# Tuning a nanobody against TfoX

The target is DNA transformation protein TfoX from Pseudomonadota, possibly a single domain of it: MVSEYIEYLKEAFAEFGEIRARKMFGGYGLYHDDVMIGLVAEDTLYLKVDSETVSCFEERGLSQFMYPKGQKMVGMSYYQAPEEALEDPSEMCHWATLAYGAALRSRQ

The starting nanobody, numbered sequentially like the target, is: EVQLVESGGGLVQPGRSLTLSCAASGFTIENYYAGWYRQAPGKQRELVAAIFGGMTEYADSVKGRFTISRDNAKNSIYLQMNSLRPEDTALYYCAAFDLESGEAYWGQGTQVTVSS

The predicted pose of the binder on its target:
């Protein structure tokens, strides 16, 4: 059984497409077409970014996902989804499309 | 070529122990989200235990009985399974996930059967 937040996210992604969740450390990995496009930690959705898309997130002040490694915090190429994406499936479609593009480019 | 090779499965009686091993080649397992998943007949594959950096995670059903560990010198992870129960019967898979690229690597699986 997945969390209530994951079930909510499946509805928020409805206009983008089907997502699948894989239980991972403290949260979930989110996949579309077997491509990891996001992660969930502490009921917060983070979306995949790359050099082409990261500015869209940074200009909104959205936070990078960070995890502890030894005594340092290390950032990953995942940024918090904007609140409008969580509330409006057409907005999520835009942001998820950016994440999917970034994820596909990172696999090249 | 990336490869994960599991070993240590078998048939055991309830209450006994087994240790599963997974040797990685072609990549450094310490840098990956790595762990054990299992799939019983007629059920979906589920996470059993995972290790990433210095952090570990366990399915509720195995907490206190199973312990995951990593030996970086041998590029391997292990699952110590104590107090085995019939419901632990499943095909156990080693997996490693590169969270930056989205690539996932899976082993072939090793069968664990707990039965009188």
């Amino acid at each position: 059984m997945v969390s209530e937040y994951i079930e909510y996210l499946k509805e928020a992604f409805a206009e983008f497409g089907e997502i699948r969740a894989r239980k991972m450390f403290g949260g979930y990995g989110l996949y579309h077409d077997d491509v990891m496009i996001g992660l969930v930690a502490e009921d917060t959705l983070y979306l995949k970014v790359d050099s082409e898309t990261v500015s869209c997130f940074e200009e909104r002040g959205l936070s990078q996902f960070m995890y502890p490694k030894g005594q340092k915090m290390v950032g990953m190429s995942y940024y918090q989804a904007p609140e409008e994406a969580l509330e409006d499936p057409s907005e999520m479609c835009h942001w998820a499309t950016l994440a999917y593009g970034a994820a596909l480019r990172s696999r090249q | 070529e990336v490869q994960l090779v599991e070993s240590g499965g078998g048939l055991v009686q309830p209450g006994r122990s087994l240790t599963l091993s997974c040797a990685a080649s072609g990549f450094t397992i310490e840098n990956y989200y790595a762990g054990w998943y299992r799939q019983a007949p007629g059920k979906q594959r589920e996470l059993v235990a995972a290790i990433f950096g210095g952090m570990t995670e366990y399915a509720d059903s195995v907490k206190g009985r199973f312990t995951i560990s990593r030996d970086n010198a041998k590029n391997s992870i292990y699952l110590q399974m104590n107090s085995l129960r019939p419901e632990d019967t499943a095909l156990y898979y080693c997996a490693a996930f590169d969270l930056e690229s989205g690539e996932a690597y899976w082993g072939q699986g090793t069968q664990v059967t707990v039965s009188s």

All the structures and binding outcomes here come from computation, and none has been measured.

## CDR1 and CDR2

What happens when the nanobody takes Y33V in CDR1 with F52V and T56W in CDR2? The trial is predicted to be neutral, so the starting design remains the parent, the design that mutations build on. Tyr33 rests against target Met24 and Phe25 and hydrogen-bonds to the Phe25 backbone, while Phe52 meets target Tyr67. Both valines touch Phe25 and Tyr67, and Trp56 finds no lasting partner. The new nonpolar contacts may offset the lost hydrogen bond and other losses nearby.

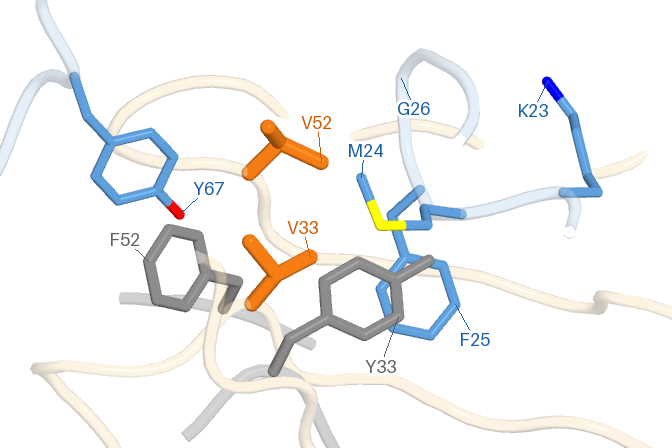
Y33V and F52V near target Met24, Phe25 and Tyr67, with old side chains in gray, new ones in orange and target residues in blue. Only one of the repeated predictions is pictured each time, with dashes for its possible hydrogen bonds; the text follows the consensus of the predictions, so the two can differ.

## The end of CDR3 and the CDR2 turn

Does reversing a CDR3 charge with E103R matter? The ranking is about the same, and the parent stays. Glu103 forms a salt bridge with target Arg107, whereas the new arginine hydrogen-bonds to that residue's backbone. The salt bridge therefore seems replaceable.

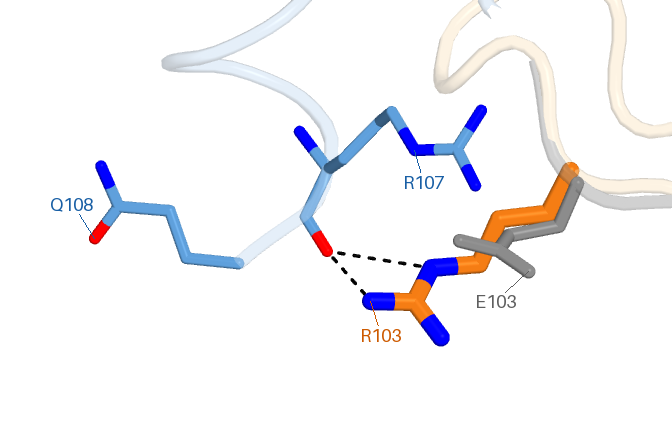
E103R beside target Arg107 and Gln108.

What if E103R comes with its neighbor A104D and with G54S in CDR2? This combination is predicted to improve binding and becomes the parent. Neither Gly54 nor Ala104 has a steady partner. Ser54, however, hydrogen-bonds to the backbones of target Pro68 and Gly70, and Asp104 forms a salt bridge with target Arg22. The backbone of binder Gly102 also gains a bond to target Arg107. Since E103R alone is neutral, the new polar contacts are the likelier cause, though their shares are unknown.

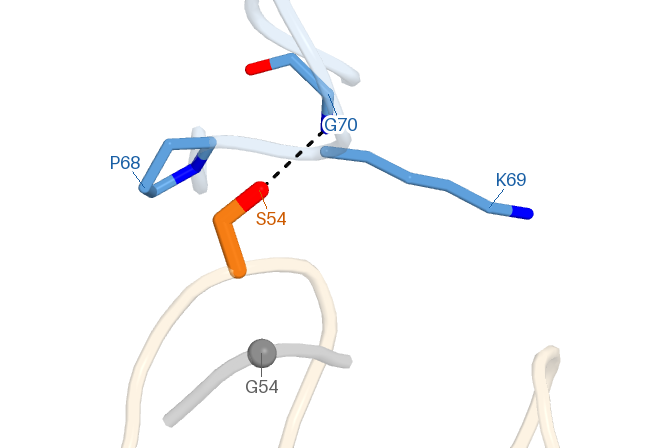
G54S beside target Pro68, Lys69 and Gly70.

## The middle of CDR3 and neighboring loops

How does the design respond to Y33E in CDR1 plus E100T and S101G in CDR3? Predicted affinity decreases. The variant has no reliable modelled pose, so only the parent offers clues. There, Tyr33 covers target Met24 and Phe25, a greasy surface that probably suits glutamate poorly. Glu100 pairs with target Lys48 and hydrogen-bonds to Ser77, which a short, uncharged threonine may struggle to match. Ser101 only grazes the target.

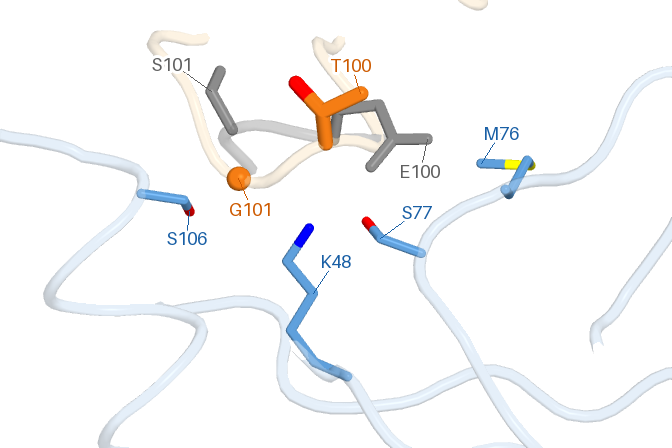
E100T and S101G with target Lys48, Met76, Ser77 and Ser106.

What about one mutation in each loop, N31S, S54A and L99H? The set ranks worse, and its placement on the target is uncertain. In the parent, Leu99 nestles among target Met24, Met36 and Met76, with its backbone bonded to Tyr78. Polar histidine is plausibly a poor match for those methionines. Hydrogen bonds from Asn31 to target Lys69 and from Ser54 to target Gly70 are also at risk.

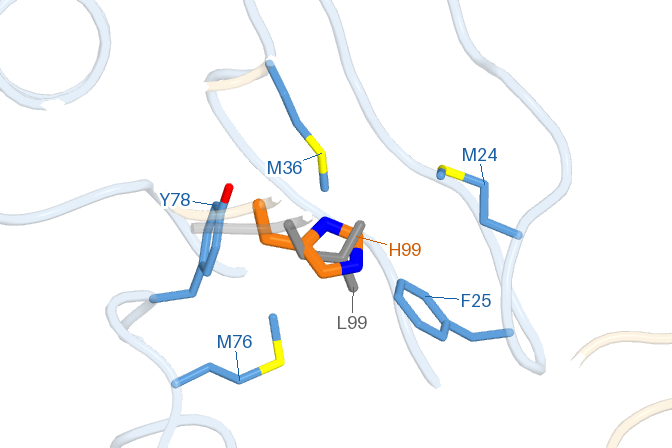
L99H among target Met24, Met36, Met76 and Tyr78.

Can three consecutive CDR3 residues change together, as L99I, E100Y and S101Q? The trial is predicted to be strongly deleterious, and no dependable pose emerges. Isoleucine keeps position 99 nonpolar but branches closer to the backbone, which may alter its fit against the target's methionines. Tyrosine puts a bulky ring where Glu100 engages target Lys48 and Ser77. Either change could contribute, as could Gln101.

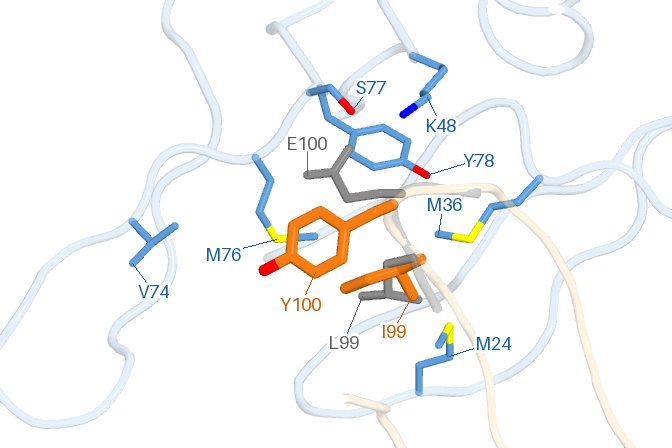
L99I and E100Y with target Met36, Lys48, Met76, Ser77 and Tyr78.

What do E57F in CDR2 and S101R and G102P in CDR3 do? Predicted affinity increases greatly, and all three enter the parent. Glu57 touches target Phe25 and hydrogen-bonds to the Gly26 backbone, while Phe57 lays a ring against both. Arg101 leans on target Ser106, which Ser101 only brushes. Pro102 retains the backbone bond to target Arg107 and adds contacts with the target's Met36, Lys48 and Ala103. Binder Asp104 also gains a hydrogen bond to target Tyr31.

Proline may both fill space that glycine leaves empty and stiffen the loop, and phenylalanine may bury more nonpolar surface. The gain, though, belongs to the set.

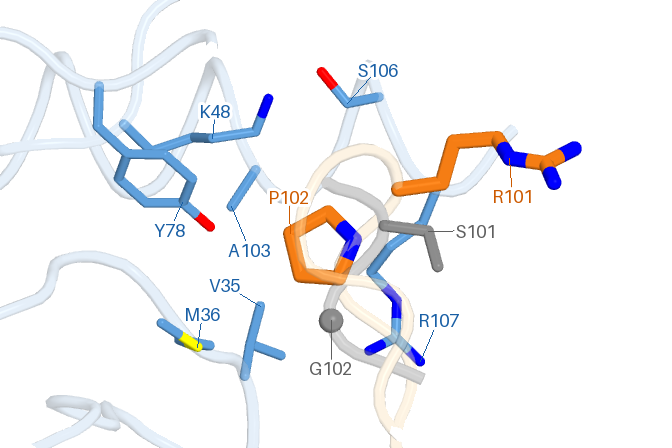
G102P and S101R with target Met36, Lys48, Ala103, Ser106 and Arg107.

## Along CDR2

What follows from combining F52W and the reversion F57E with R103L in CDR3? The predicted effect is neutral, leaving the parent in place. Trp52 meets the same target residues as Phe52 does here: Phe25, Tyr67 and Met76. Glu57 trades ring contacts for hydrogen bonds to the target backbone at Phe25 and Gly26. Leu103 stays against target Arg107, losing a hydrogen bond but relieving a close pairing of positive charges. Gains and losses may cancel.

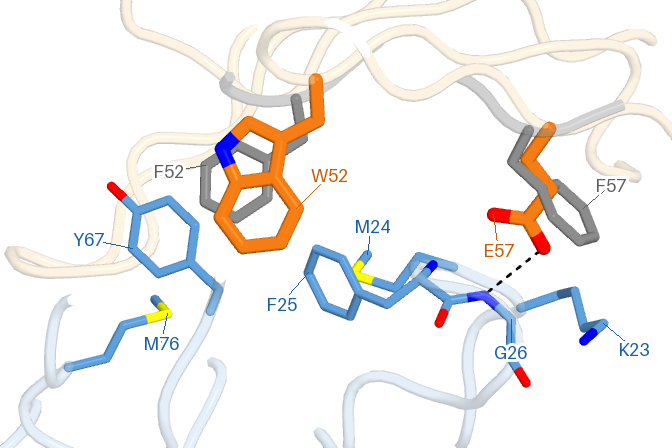
F52W and F57E near target Phe25, Gly26, Tyr67 and Met76.

Does the single CDR2 mutation T56I make a difference? It is predicted to be beneficial and is carried forward. Neither threonine nor isoleucine touches the target consistently, so the contacts do not explain this result.

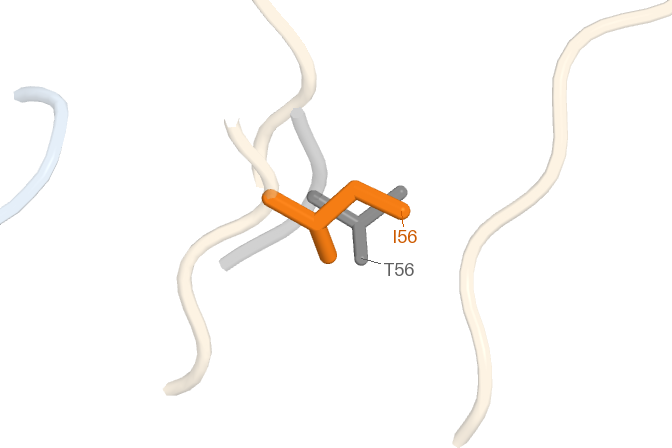
T56I, with no target residue near enough to be drawn.

## Positions 99 and 100 and the aromatic side chains

How do Y33F in CDR1, G53V in CDR2 and L99E in CDR3 fare? They rank far worse than the parent, without a trustworthy pose. Phenylalanine preserves the ring that Tyr33 presents to target Met24 and Phe25. Valine adds bulk where Gly53 skims target residues 67 to 69, and glutamate brings charge to the spot where Leu99 meets target Met36 and Met76. Crowding and the cost of burying a charge are both plausible causes.

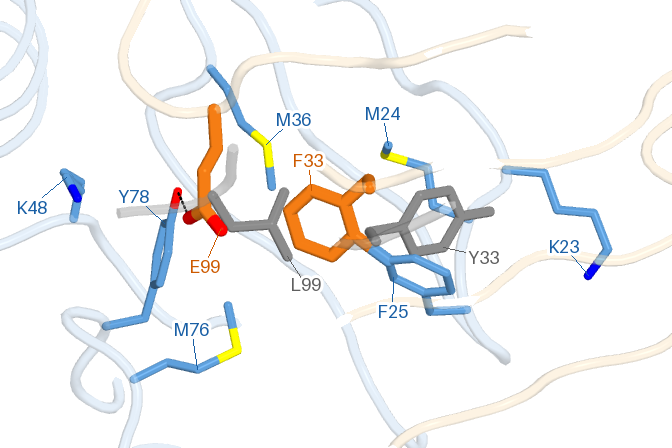
L99E and Y33F with target Met24, Phe25, Met36 and Met76.

What does E100Y do alone? It is predicted to impair binding severely. In this parent, Glu100 lies along target Met76, bonds to Lys48 through its own backbone, and hydrogen-bonds to the side chain and backbone of Ser77. The variant cannot be placed with confidence, but tyrosine probably fails to fit this polar network. This mutation could also account for much of the earlier loss with L99I and S101Q.

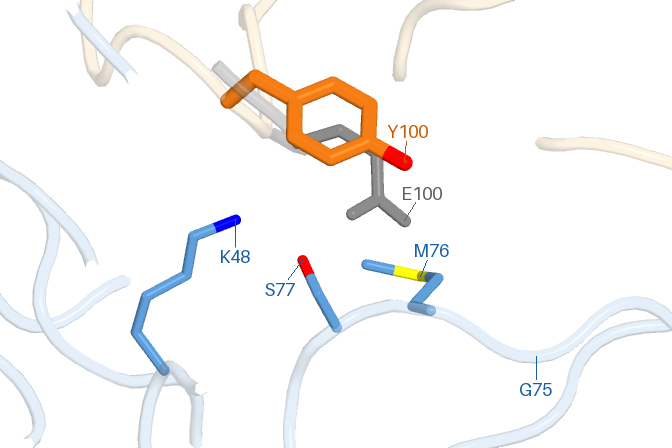
E100Y beside target Lys48, Gly75, Met76 and Ser77.

And if L99H is paired with F52V and S54Y in CDR2? Predicted affinity decreases sharply, and the pose is unresolved. Valine shrinks the side chain spanning target Tyr67 and Met76, tyrosine may crowd the turn where Ser54 meets target Pro68 and Gly70, and histidine again makes position 99 polar. Every variant that replaces Leu99 ranks worse, although none changes it alone.

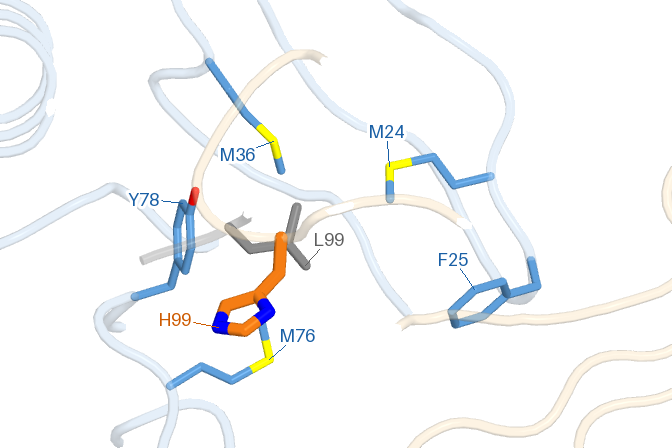
L99H with target Met24, Phe25, Met36, Met76 and Tyr78.

What comes of exchanging three phenylalanines through F52L and F57E in CDR2 and F97I in CDR3? The result ranks worse. Leu52 keeps target Tyr67 and picks up Phe25 but loses Met76. Glu57 still touches target Phe25 and bonds to the Gly26 backbone. Ile97 holds target Met24 but gives up the contact that Phe97 makes with Arg22, and binder Ser54 no longer rests on target Pro68. The broad rings seem to cover this surface better as a group.

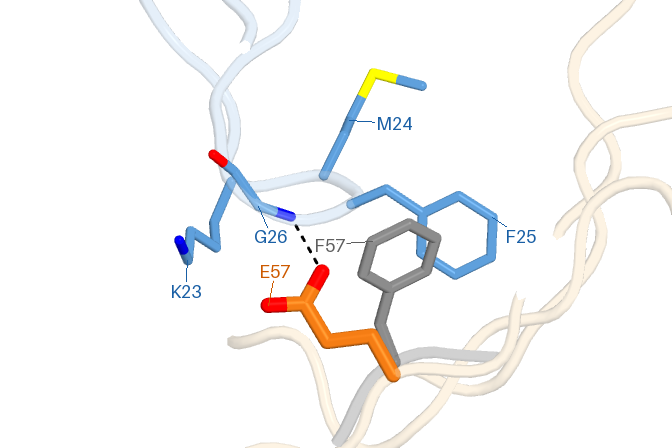
F57E beside target Lys23, Met24, Phe25 and Gly26.

What is the effect of F52V by itself? It is predicted to be deleterious. Valine reaches target Tyr67 but not Met76, and binder Ser54 loses both its backbone hydrogen bond and its close fit with target Pro68. A large ring at 52 may thus help seat the CDR2 turn. The same mutation is part of the neutral first trial, but there it has other mutations alongside it and no Ser54 to disturb.

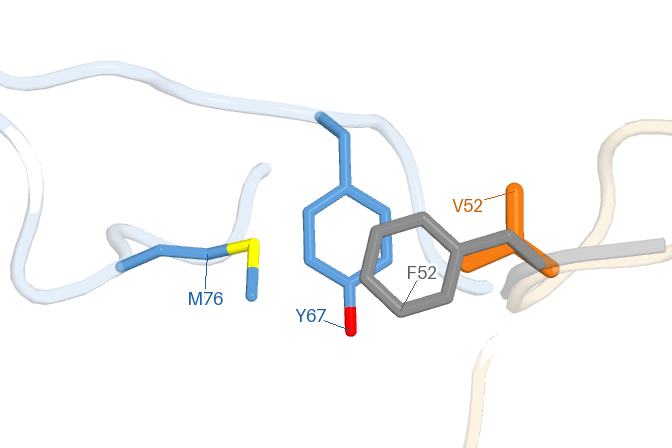
F52V with target Tyr67 and Met76.

How do Y33L, F52S and E100H, spread across the three loops, compare with the parent? They rank far worse and yield no convincing pose. The set removes the rings facing target Met24, Phe25, Tyr67 and Met76, along with the glutamate that bonds to target Ser77. The loss is consistent with the single mutations at 52 and 100, but cannot be assigned to one position.

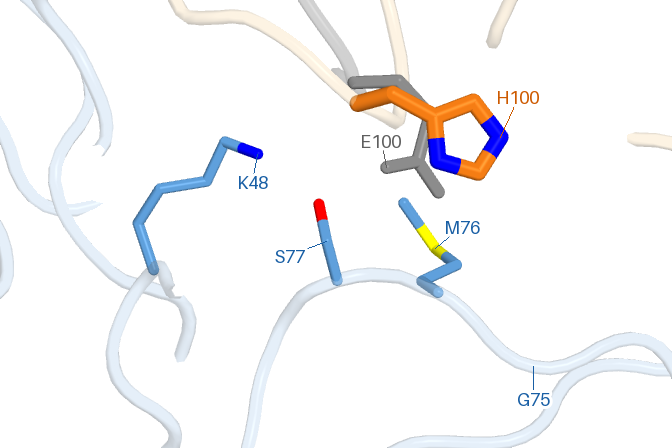
E100H, with the variant laid onto the parent's pose, near target Lys48, Met76 and Ser77.

## Positions 57, 97 and 102

Where do F57L in CDR2 and F97Y and P102L in CDR3 lead? They are predicted to impair binding greatly. Leu57 contacts target Lys23 and Met24 instead of Phe25 and Gly26. Tyr97 leaves target Arg22 and Met24 and only skirts Tyr31 and Met36. Leu102 loses proline's contact with target Met36 and its backbone bond to Arg107. The binder's framework residues Tyr37 and Leu47 also lose their hold around target Lys23, suggesting a wider shift of the interface.

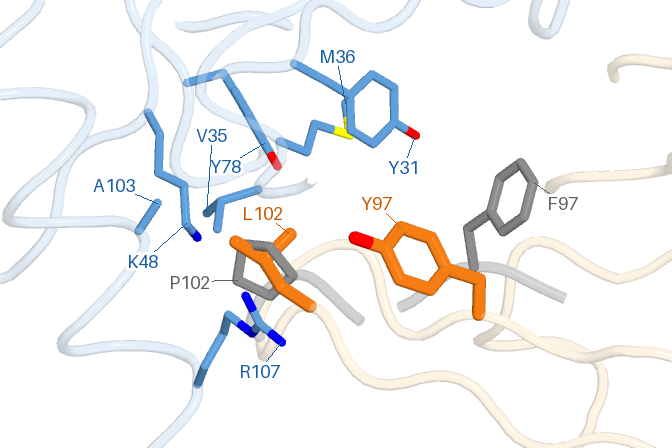
P102L and F97Y with target Tyr31, Met36, Lys48, Ala103 and Arg107.

How does F57L behave on its own? Predicted affinity decreases, so the parent stays. Leucine keeps target Phe25 but loses Gly26, and binder Leu47 parts from target Lys23. Being nonpolar is apparently not enough here, and a flat ring may lie better across this loop.

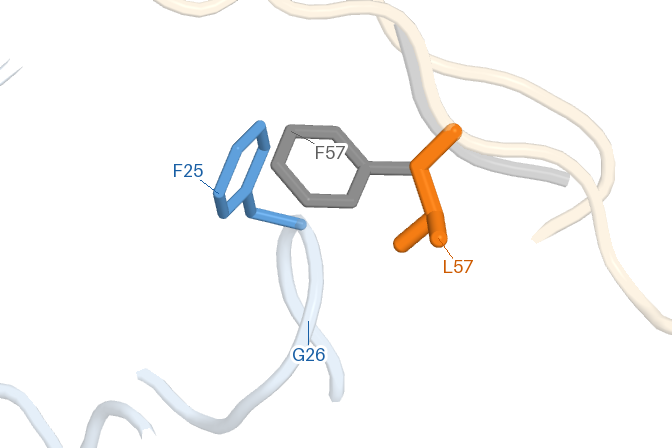
F57L beside target Phe25 and Gly26.

## The whole interface

The best design carries G54S, T56I, E57F, S101R, G102P, E103R and A104D. It ranks far better than the start, and its interface is predicted with confidence.

Its sequence is: EVQLVESGGGLVQPGRSLTLSCAASGFTIENYYAGWYRQAPGKQRELVAAIFGSMIFYADSVKGRFTISRDNAKNSIYLQMNSLRPEDTALYYCAAFDLERPRDYWGQGTQVTVSS

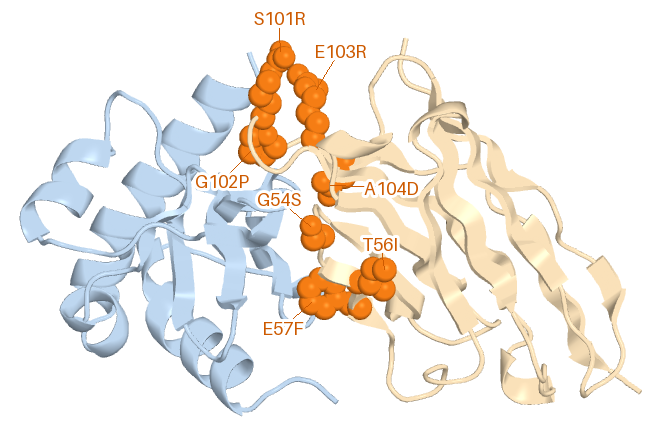
The final complex, with the target in pale blue, the binder in pale orange and side chains that differ from the start as orange spheres.

The predictions favor a binder that covers TfoX's methionines and aromatic residues with well-fitted nonpolar side chains. Single mutations support a ring at binder position 52, against target Tyr67 and Met76, and at 57, against target Phe25 and Gly26, although Val52 and Glu57 are each tolerated in one combination. Grouped mutations suggest keeping Leu99 and Pro102 against target Met36, Phe97 against target Arg22 and Met24, and, less firmly, Tyr33 against target Phe25.

Around those contacts, the predictions favor specific polar partners. The clearest is Glu100 by target Lys48 and Ser77, followed by a small Ser54 at the target's Pro68 to Gly70 loop and Asp104 opposite target Arg22. Binder position 103 accepts either charge, and Ile56 is favored for no visible reason. The changes to avoid are a bulky ring at 100, smaller aliphatic side chains at 52 or 57 and, more tentatively, polar or charged residues at 99.